# Shaping a minibinder for the protein component of ribonuclease P

The target is the protein component of bacterial ribonuclease P, the enzyme that trims the 5′ leader from precursor tRNAs. The binding site spans helices, strands and loops, with many arginines around a patch of nonpolar side chains.

Target sequence: MNAGFPRSSRLLRGSDFERVMRLGRKAYSPNLIVFTSPNDLEHPRLGLAVGRRVGHAACRNRWKRLIREVFRLHLQHRLPPIDIVVAVRAAEGRVRKGRASPTEKLPMRKASGLASVKTELINAIKRVAAFQSISKE

Starting binder, 83 residues: QDMSDEELERILEEEISVSEALERAPEFEYEEELDEEDRSGMIRATLLFVLAVDEYGGYREMLSENDLERLADIFDRLVRARQ

Structure prediction before any mutation:
């Protein structure tokens, strides 16, 4: 069986992103901002918001890949039917107005790895949603 | 009460510029083809992202759904005028 991230588990419409981010509960963590809002489905969905101020494309794609993996393996069977938007916070130094000089390295917000992202994301979600008991471990 | 068009335009000019909002725009995973309603929704989501995850987070709770729609319309007009 494919342990994929099917389209039905993805938040893909602008109006859905707007709803969750406008009306949802919000939690901050060192690298992430998590929004959650109940949905009318029978399963959770994940939406990703990784802006250019996080880093270059490879850095952003690694964040997306790790967050999807955590959701697929550790979250979707433990959560009630909520929509979740996970935003990766901008790199420090990139949130200041103005531009870095040509001689400065642009900072990136690098993901440390799957275990670190898992711990951080789960802890953030616990503050804004109730986990269901699921015997998967 | 709803905000005036001038107040909404001031937010876009004084709090964020159109260029900065476009640079901050998240890479949402969305449908390959967008109709106008979904385009409008993505613009609204982009503005909420910029306003909610930056120093402007207070606006997320102050803007009504109608004010956000109007802000998104103004933003879209400004973007199209640049092209």
């Amino acid at each position: 069986m494919n342990a994929g991230f099917p389209r039905s588990s993805r938040l893909l419409r602008g109006s859905d992103f707007e709803r969750v981010m406008r009306l949802g509960r919000k939690a901050y963590s060192p690298n992430l901002i998590v929004f959650t809002s109940p949905n009318d489905l029978e399963h959770p969905r994940l939406g990703l918001a990784v802006g250019r101020r996080v880093g270059h494309a490879a850095c952003r794609n690694r964040w997306k890949r790790l967050i999807r993996e955590v959701f697929r393996l550790h979250l979707q069977h433990r959560l009630p039917p909520i929509d979740i938007v996970v935003a990766v916070r901008a790199a420090e130094g990139r949130v200041r107005k103005g531009r870095a000089s040509p001689t400065e390295k642009l900072p990136m917000r690098k993901a440390s790895g799957l275990a670190s992202v898992k711990t951080e994301l789960i802890n953030a979600i616990k503050r804004v949603a109730a986990f269901q008991s699921i015997s998967k471990e | 009460q709803d905000m005036s068009d001038e107040e909404l335009e001031r937010i876009l000019e004084e709090e964020i510029s159109v260029s900065e909002a476009l640079e901050r725009a998240p890479e949402f995973e969305y449908e390959e083809e967008l109709d106008e309603e979904d385009r409008s929704g993505m613009i609204r989501a982009t503005l909420l992202f910029v306003l909610a995850v930056d120093e402007y987070g207070g606006y997320r709770e102050m803007l009504s759904e109608n004010d956000l729609e109007r802000l998104a319309d103004i933003f879209d007009r400004l973007v199209r005028a640049r092209q």

The binder meets this site mainly through its third helix and the loop before it. All structures and binding effects here are model predictions, and experiments might show something different. Each step applies mutations to the best design so far and is compared with that design.

## Step 1: p.Arg24Asn, p.Pro26Gln and p.Arg44His

Is this binder improved by p.Arg24Asn, p.Pro26Gln and p.Arg44His? It appears not; predicted binding worsens.

Before the change, binder Arg24 in helix 2 lies against target Arg53 despite their like charges, loop residue Pro26 rests on target Ala49, and Arg44 in helix 3 forms a salt bridge with target Glu18. The variant cannot be placed reliably. Losing proline's rigidity or arginine's charge could matter, but their effects cannot be separated. The starting design stays.

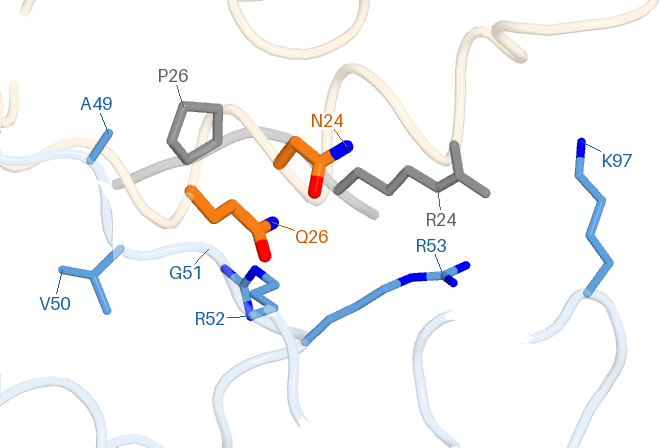
p.Arg24Asn and p.Pro26Gln overlaid on the earlier pose near target Ala49 and Arg53, with old side chains gray, new ones orange and target residues blue. Here and below, any dashes link polar atoms that lie close in one sampled model; some don't hold up in repeat predictions, and the text doesn't count them.

## Step 2: p.Gly41Leu

Up, down, or flat: predicted binding after p.Gly41Leu? Down, by a lot.

Binder Gly41, in helix 3, only grazes target Gly14, Ser15 and Glu18. With leucine, no dependable pose emerges. Glycine probably lets the helices approach closely, leaving too little room for a branched side chain. Gly41 is retained.

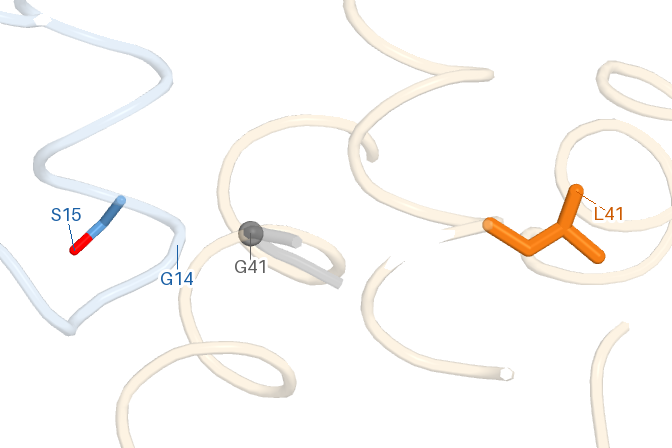
p.Gly41Leu overlaid on the earlier pose beside target Gly14 and Ser15.

## Step 3: p.Asp38Trp

Is p.Asp38Trp expected to increase the binder's affinity for the target? No; essentially no change is expected.

Binder Asp38, in helix 3, hydrogen-bonds to the backbone of target Gly14. Tryptophan bonds instead to the backbone of target Leu12 and lies against Arg13. Elsewhere, binder Glu31 gains a backbone hydrogen bond with target Leu12, while binder Leu68 leaves target Glu18. These exchanges seem to cancel, and aspartate stays.

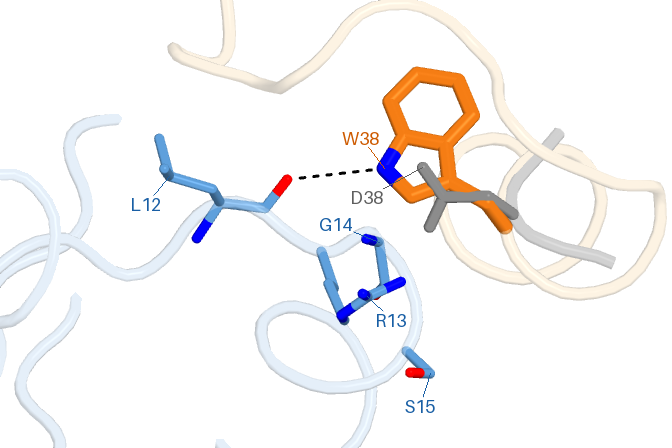
p.Asp38Trp beside target Leu12, Arg13, Gly14 and Ser15.

## Step 4: p.Leu48Lys

Does p.Leu48Lys confer improved recognition of the target? No, predicted recognition worsens sharply.

Binder Leu48, in helix 3, nestles against target Glu18 and Arg22, whose side chains have nonpolar stems. Lysine leaves the pose uncertain. Although it could in principle pair with Glu18, it probably gives up snug packing and brings positive charge close to Arg22. The mutation is dropped.

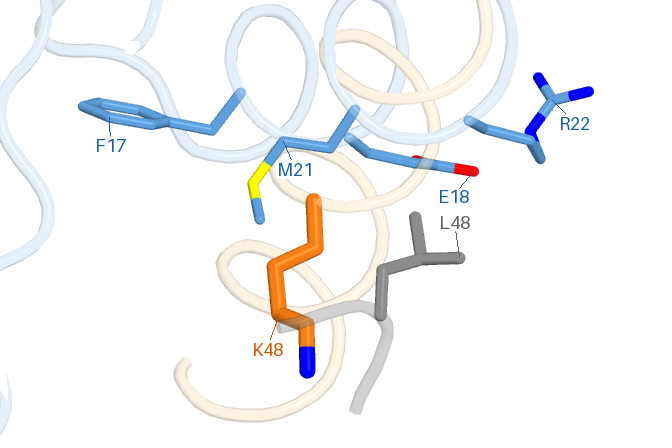
p.Leu48Lys overlaid on the earlier pose among target Phe17, Glu18, Met21 and Arg22.

## Step 5: p.Met42Phe

Is the p.Met42Phe variant predicted to bind better than, worse than, or the same as the best design so far? Much better.

Binder Met42, in helix 3, packs only against target Gly14. Phenylalanine reaches target Arg13, Gly14 and Phe17. Its broad, rigid ring plausibly covers this surface more fully than flexible methionine and suits the aromatic neighbor. Other contacts shift too, including a new backbone hydrogen bond from binder Glu23 to target Arg52. This becomes the best design so far.

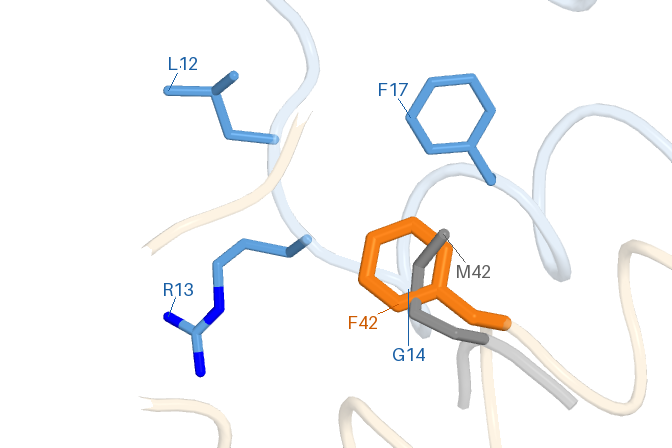
p.Met42Phe beside target Leu12, Arg13, Gly14 and Phe17.

## Step 6: p.Glu23Gln, p.Glu27Leu and p.Asp54Lys

Is this binder improved by p.Glu23Gln, p.Glu27Leu and p.Asp54Lys? It appears not; modelled binding worsens greatly.

Binder Glu23, in helix 2, bonds through its backbone to target Arg52. In the loops, Glu27 forms salt bridges with target Arg60 and Lys64 and pairs backbones with Val50, while Asp54 brushes target Arg96. The variant has no trustworthy pose. Removing three acids and adding a base likely suits this positive surface poorly, though no single mutation can be blamed. None is kept.

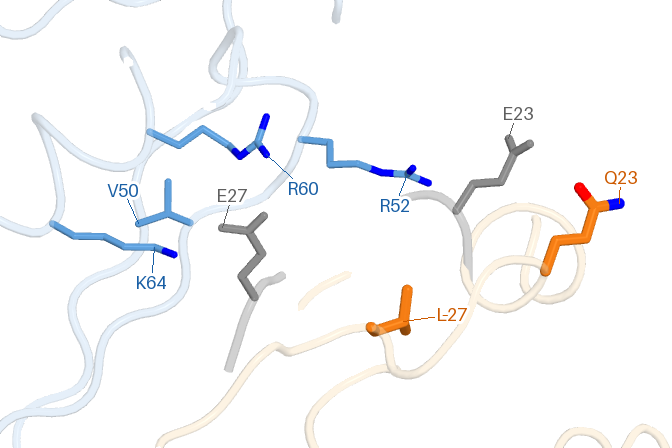
p.Glu27Leu and p.Glu23Gln overlaid on the earlier pose near target Val50, Arg52, Arg60 and Lys64.

## Step 7: p.Glu31Pro, p.Gly41Met and p.Tyr56Trp

Up, down, or flat: computed binding after p.Glu31Pro, p.Gly41Met and p.Tyr56Trp? Far down.

Binder loop residue Glu31 forms a salt bridge with target Arg7 and touches Leu12, Gly41 sits by target Gly14, and loop residue Tyr56 leans on target Arg96. The model cannot settle on a placement for the variant. Proline removes the acid and restricts the backbone, and methionine may crowd position 41 as leucine seemed to. Their shares are unknown, and the set is discarded.

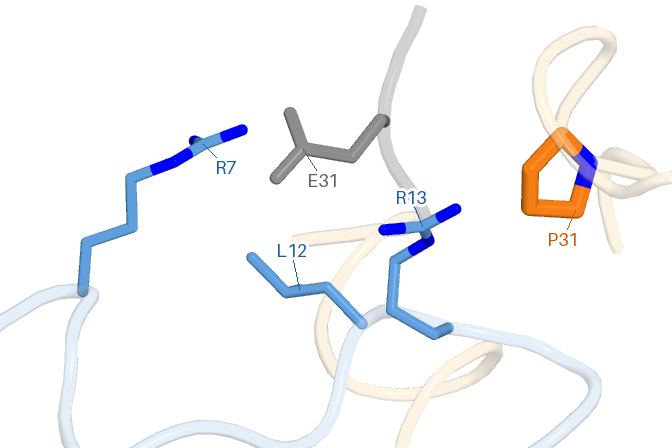
p.Glu31Pro overlaid on the earlier pose near target Arg7, Leu12 and Arg13.

## Step 8: p.Glu23Gln

Is p.Glu23Gln alone expected to increase affinity? No; it is expected to stay about level.

Binder Glu23's backbone hydrogen bond to target Arg52 gives way to a faint contact with glutamine. Neither that bond nor this charge seems essential, which suggests that the drop in step 6 involves the other mutations. Glu23 remains.

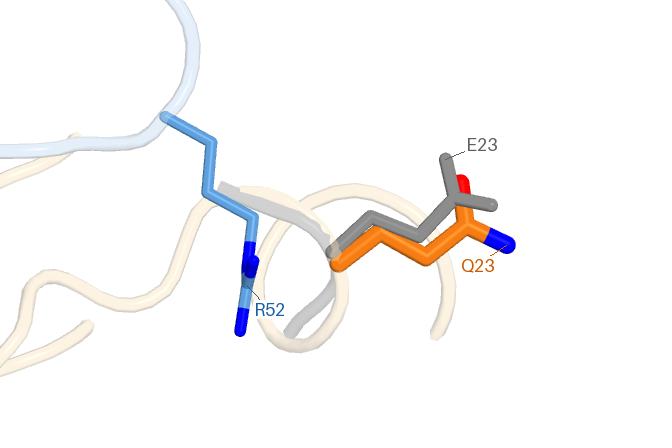
p.Glu23Gln beside target Arg52.

## Step 9: p.Glu65Ala

Does p.Glu65Ala confer improved recognition of the target? No; predicted recognition is practically unaffected.

Binder Glu65, in helix 5, rests against target Leu23. The shorter alanine only skims target Arg22 and Leu23, so the original packing apparently adds little. The best design so far is unchanged.

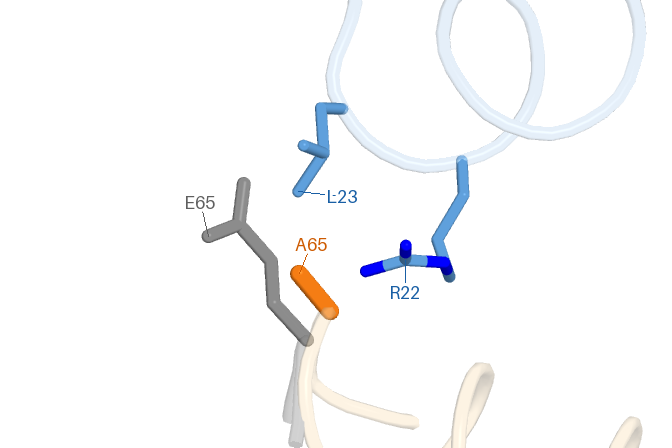
p.Glu65Ala near target Arg22 and Leu23.

## Step 10: p.Glu23Gln, p.Ala25Tyr and p.Gly57Asn

With p.Glu23Gln, p.Ala25Tyr and p.Gly57Asn, is predicted binding better, worse, or the same? Much worse.

Binder Glu23 bonds to target Arg52, loop residue Ala25 grazes target Gly51, and Gly57 in helix 4 grazes target Arg96. In the variant the pose shifts: Gln23 and Tyr25 make no lasting contact, and Asn57 just reaches target Val95. Binder Glu29 loses target Arg10 and Leu12, and binder Leu48 loses target Glu18. Since p.Glu23Gln alone is tolerated, added bulk at 25 or 57 is the likelier cause. All three are set aside.

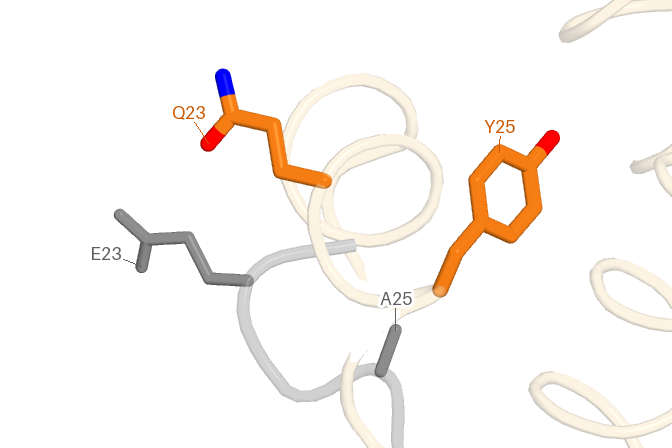
p.Ala25Tyr and p.Glu23Gln, with the old binder overlaid on the new pose and no target residue close enough to draw.

## Step 11: p.Asp38Lys

Is this binder improved by p.Asp38Lys? It appears not; predicted binding falls steeply.

In the best design so far, binder Asp38 forms a salt bridge with target Arg13 as well as bonding to the Gly14 backbone. Lysine yields no reliable pose. Neutral tryptophan is tolerated here in the starting design, so repulsion from Arg13 is a more plausible explanation than size. Asp38 stays.

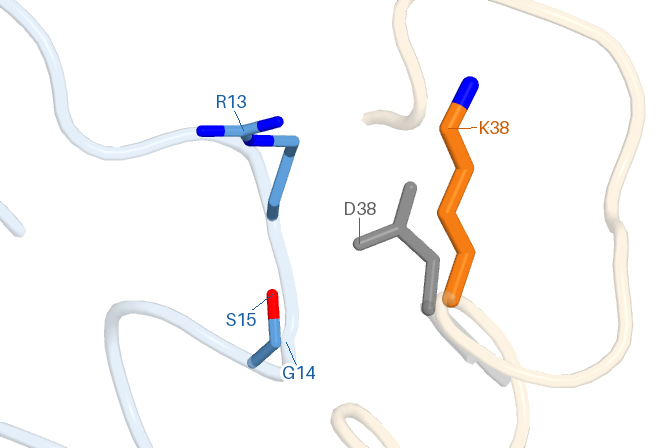
p.Asp38Lys overlaid on the earlier pose near target Arg13, Gly14 and Ser15.

## Step 12: p.Gly41Val, p.Arg44Gln and p.Glu65Asn

Up, down, or flat: modelled binding after p.Gly41Val, p.Arg44Gln and p.Glu65Asn? Down, heavily.

Binder Gly41 lies near target Gly14 and Ser15, Arg44 packs against target Glu18, and Glu65 against target Leu23. The variant's position is unresolved. Position 65 tolerates alanine, whereas every variant enlarging Gly41 fares badly, so valine is the leading suspect, though it is not tested alone. Nothing is carried forward.

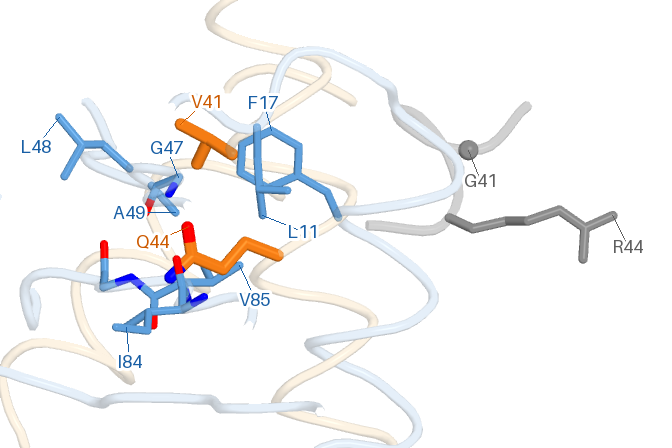
p.Arg44Gln and p.Gly41Val overlaid on the earlier pose, with target residues including Leu11, Phe17, Ala49 and Val85.

## Step 13: p.Glu29Asp, p.Tyr30His and p.Gly58Glu

Are p.Glu29Asp, p.Tyr30His and p.Gly58Glu expected to increase affinity? Yes, an increase is expected.

Binder loop residue Glu29 forms salt bridges with target Arg10 and Arg68 and touches Leu12; the shorter aspartate keeps only the Arg68 bridge. His30, like Tyr30, merely brushes target Leu12, and position 58 in helix 4 has no steady contact before or after. Binder Phe28 gains packing against target Ala49, while binder Glu23 loses its bond to target Arg52.

These contacts do not clearly explain the gain. A better-seated loop or the extra negative charge might help, but no mutation can be credited alone. All three join Phe42 in the best design so far.

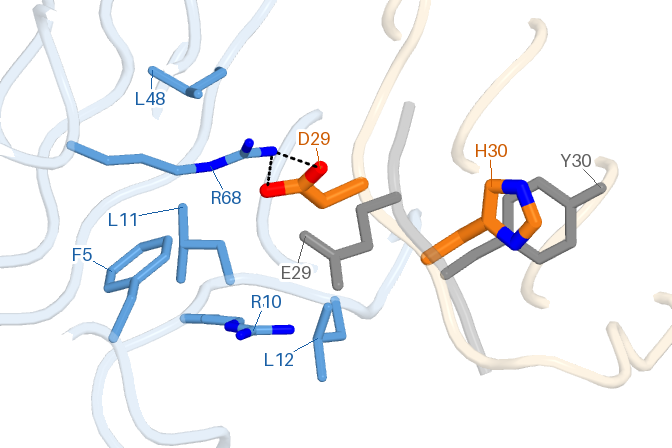
p.Glu29Asp and p.Tyr30His near target Arg10, Leu12 and Arg68.

## Step 14: p.Leu78Arg

Does p.Leu78Arg confer improved recognition of the target? No; computed recognition is much the same.

Neither leucine nor arginine at this position in binder helix 5 keeps contact with the target, which probably explains why the added charge matters little. Leu78 is retained.

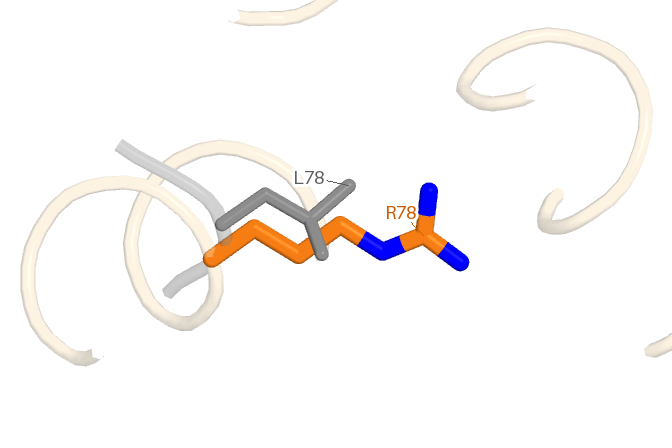
p.Leu78Arg, with no target residue close enough to draw.

## Step 15: p.Pro26Trp, p.Phe42Glu and p.Glu55Arg

Is the variant with p.Pro26Trp, p.Phe42Glu and p.Glu55Arg predicted to bind better, worse, or the same? Far worse.

Binder Pro26 rests on target Ala49, Phe42 covers target Arg13, Gly14 and Phe17, and loop residue Glu55 lies against target Arg96. No convincing pose remains. Each mutation could contribute: tryptophan adds bulk, glutamate replaces the ring favored in step 5 with a charge, and arginine faces another arginine. The set is rejected.

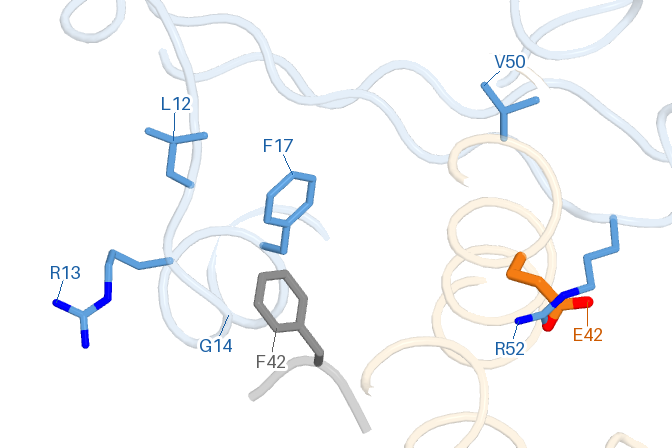
p.Phe42Glu overlaid on the earlier pose near target Arg13, Gly14 and Phe17.

## Step 16: p.Glu69Arg

Is this binder improved by p.Glu69Arg? It appears not; predicted binding hardly changes.

Binder Glu69, in helix 5, packs against target Arg22, and arginine does likewise, so this contact seems indifferent to charge. Binder Arg44 also loses its salt bridge with target Glu18, without evident cost. Glu69 stays.

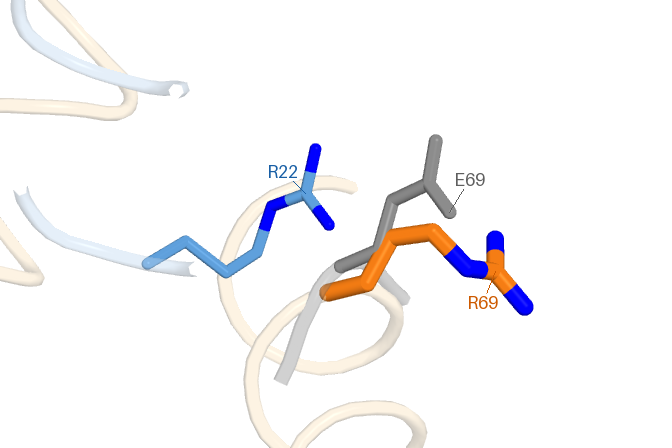
p.Glu69Arg beside target Arg22.

## The final design

The overall best comes from step 13 and carries p.Glu29Asp, p.Tyr30His, p.Met42Phe and p.Gly58Glu. It is predicted to bind far better than the starting design, and its interface is modelled with confidence.

Final binder: QDMSDEELERILEEEISVSEALERAPEFDHEEELDEEDRSGFIRATLLFVLAVDEYGEYREMLSENDLERLADIFDRLVRARQ

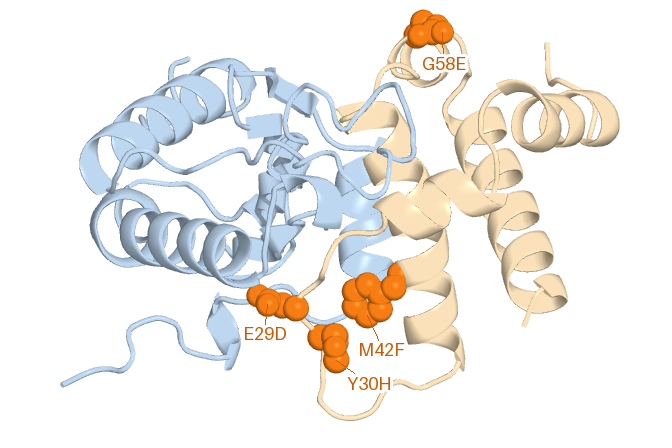
The whole final complex, with the target pale blue, the binder pale orange and side chains that differ from the start as orange spheres.

## What this target wants from a binder

The predictions favor a nonpolar face on binder helix 3, with an aromatic ring at 42 against target Arg13, Gly14 and Phe17, leucine at 48 against Glu18, Met21 and Arg22, and glycine at 41. Binder Phe28, Ala45, Phe49, Ala52 and Val53 extend the packing across target Phe17, Met21, Ile33, Phe35, Ala49 and Ala87, though they are never varied.

Around this core, the favored design pairs binder acids with target bases: Glu27 with Arg60 and Lys64, Asp29 with Arg68, Glu31 with Arg7, and Asp35 and Asp38 with Arg13. Binder positions 23, 65, 69 and 78 tolerate the single substitutions tried.

The predictions argue most directly against bulk at 41 and lysine at 38 or 48. From combined mutations only, they also counsel against enlarging Ala25 or Gly57, replacing Pro26, or removing the acids at 27, 31, 54 and 55.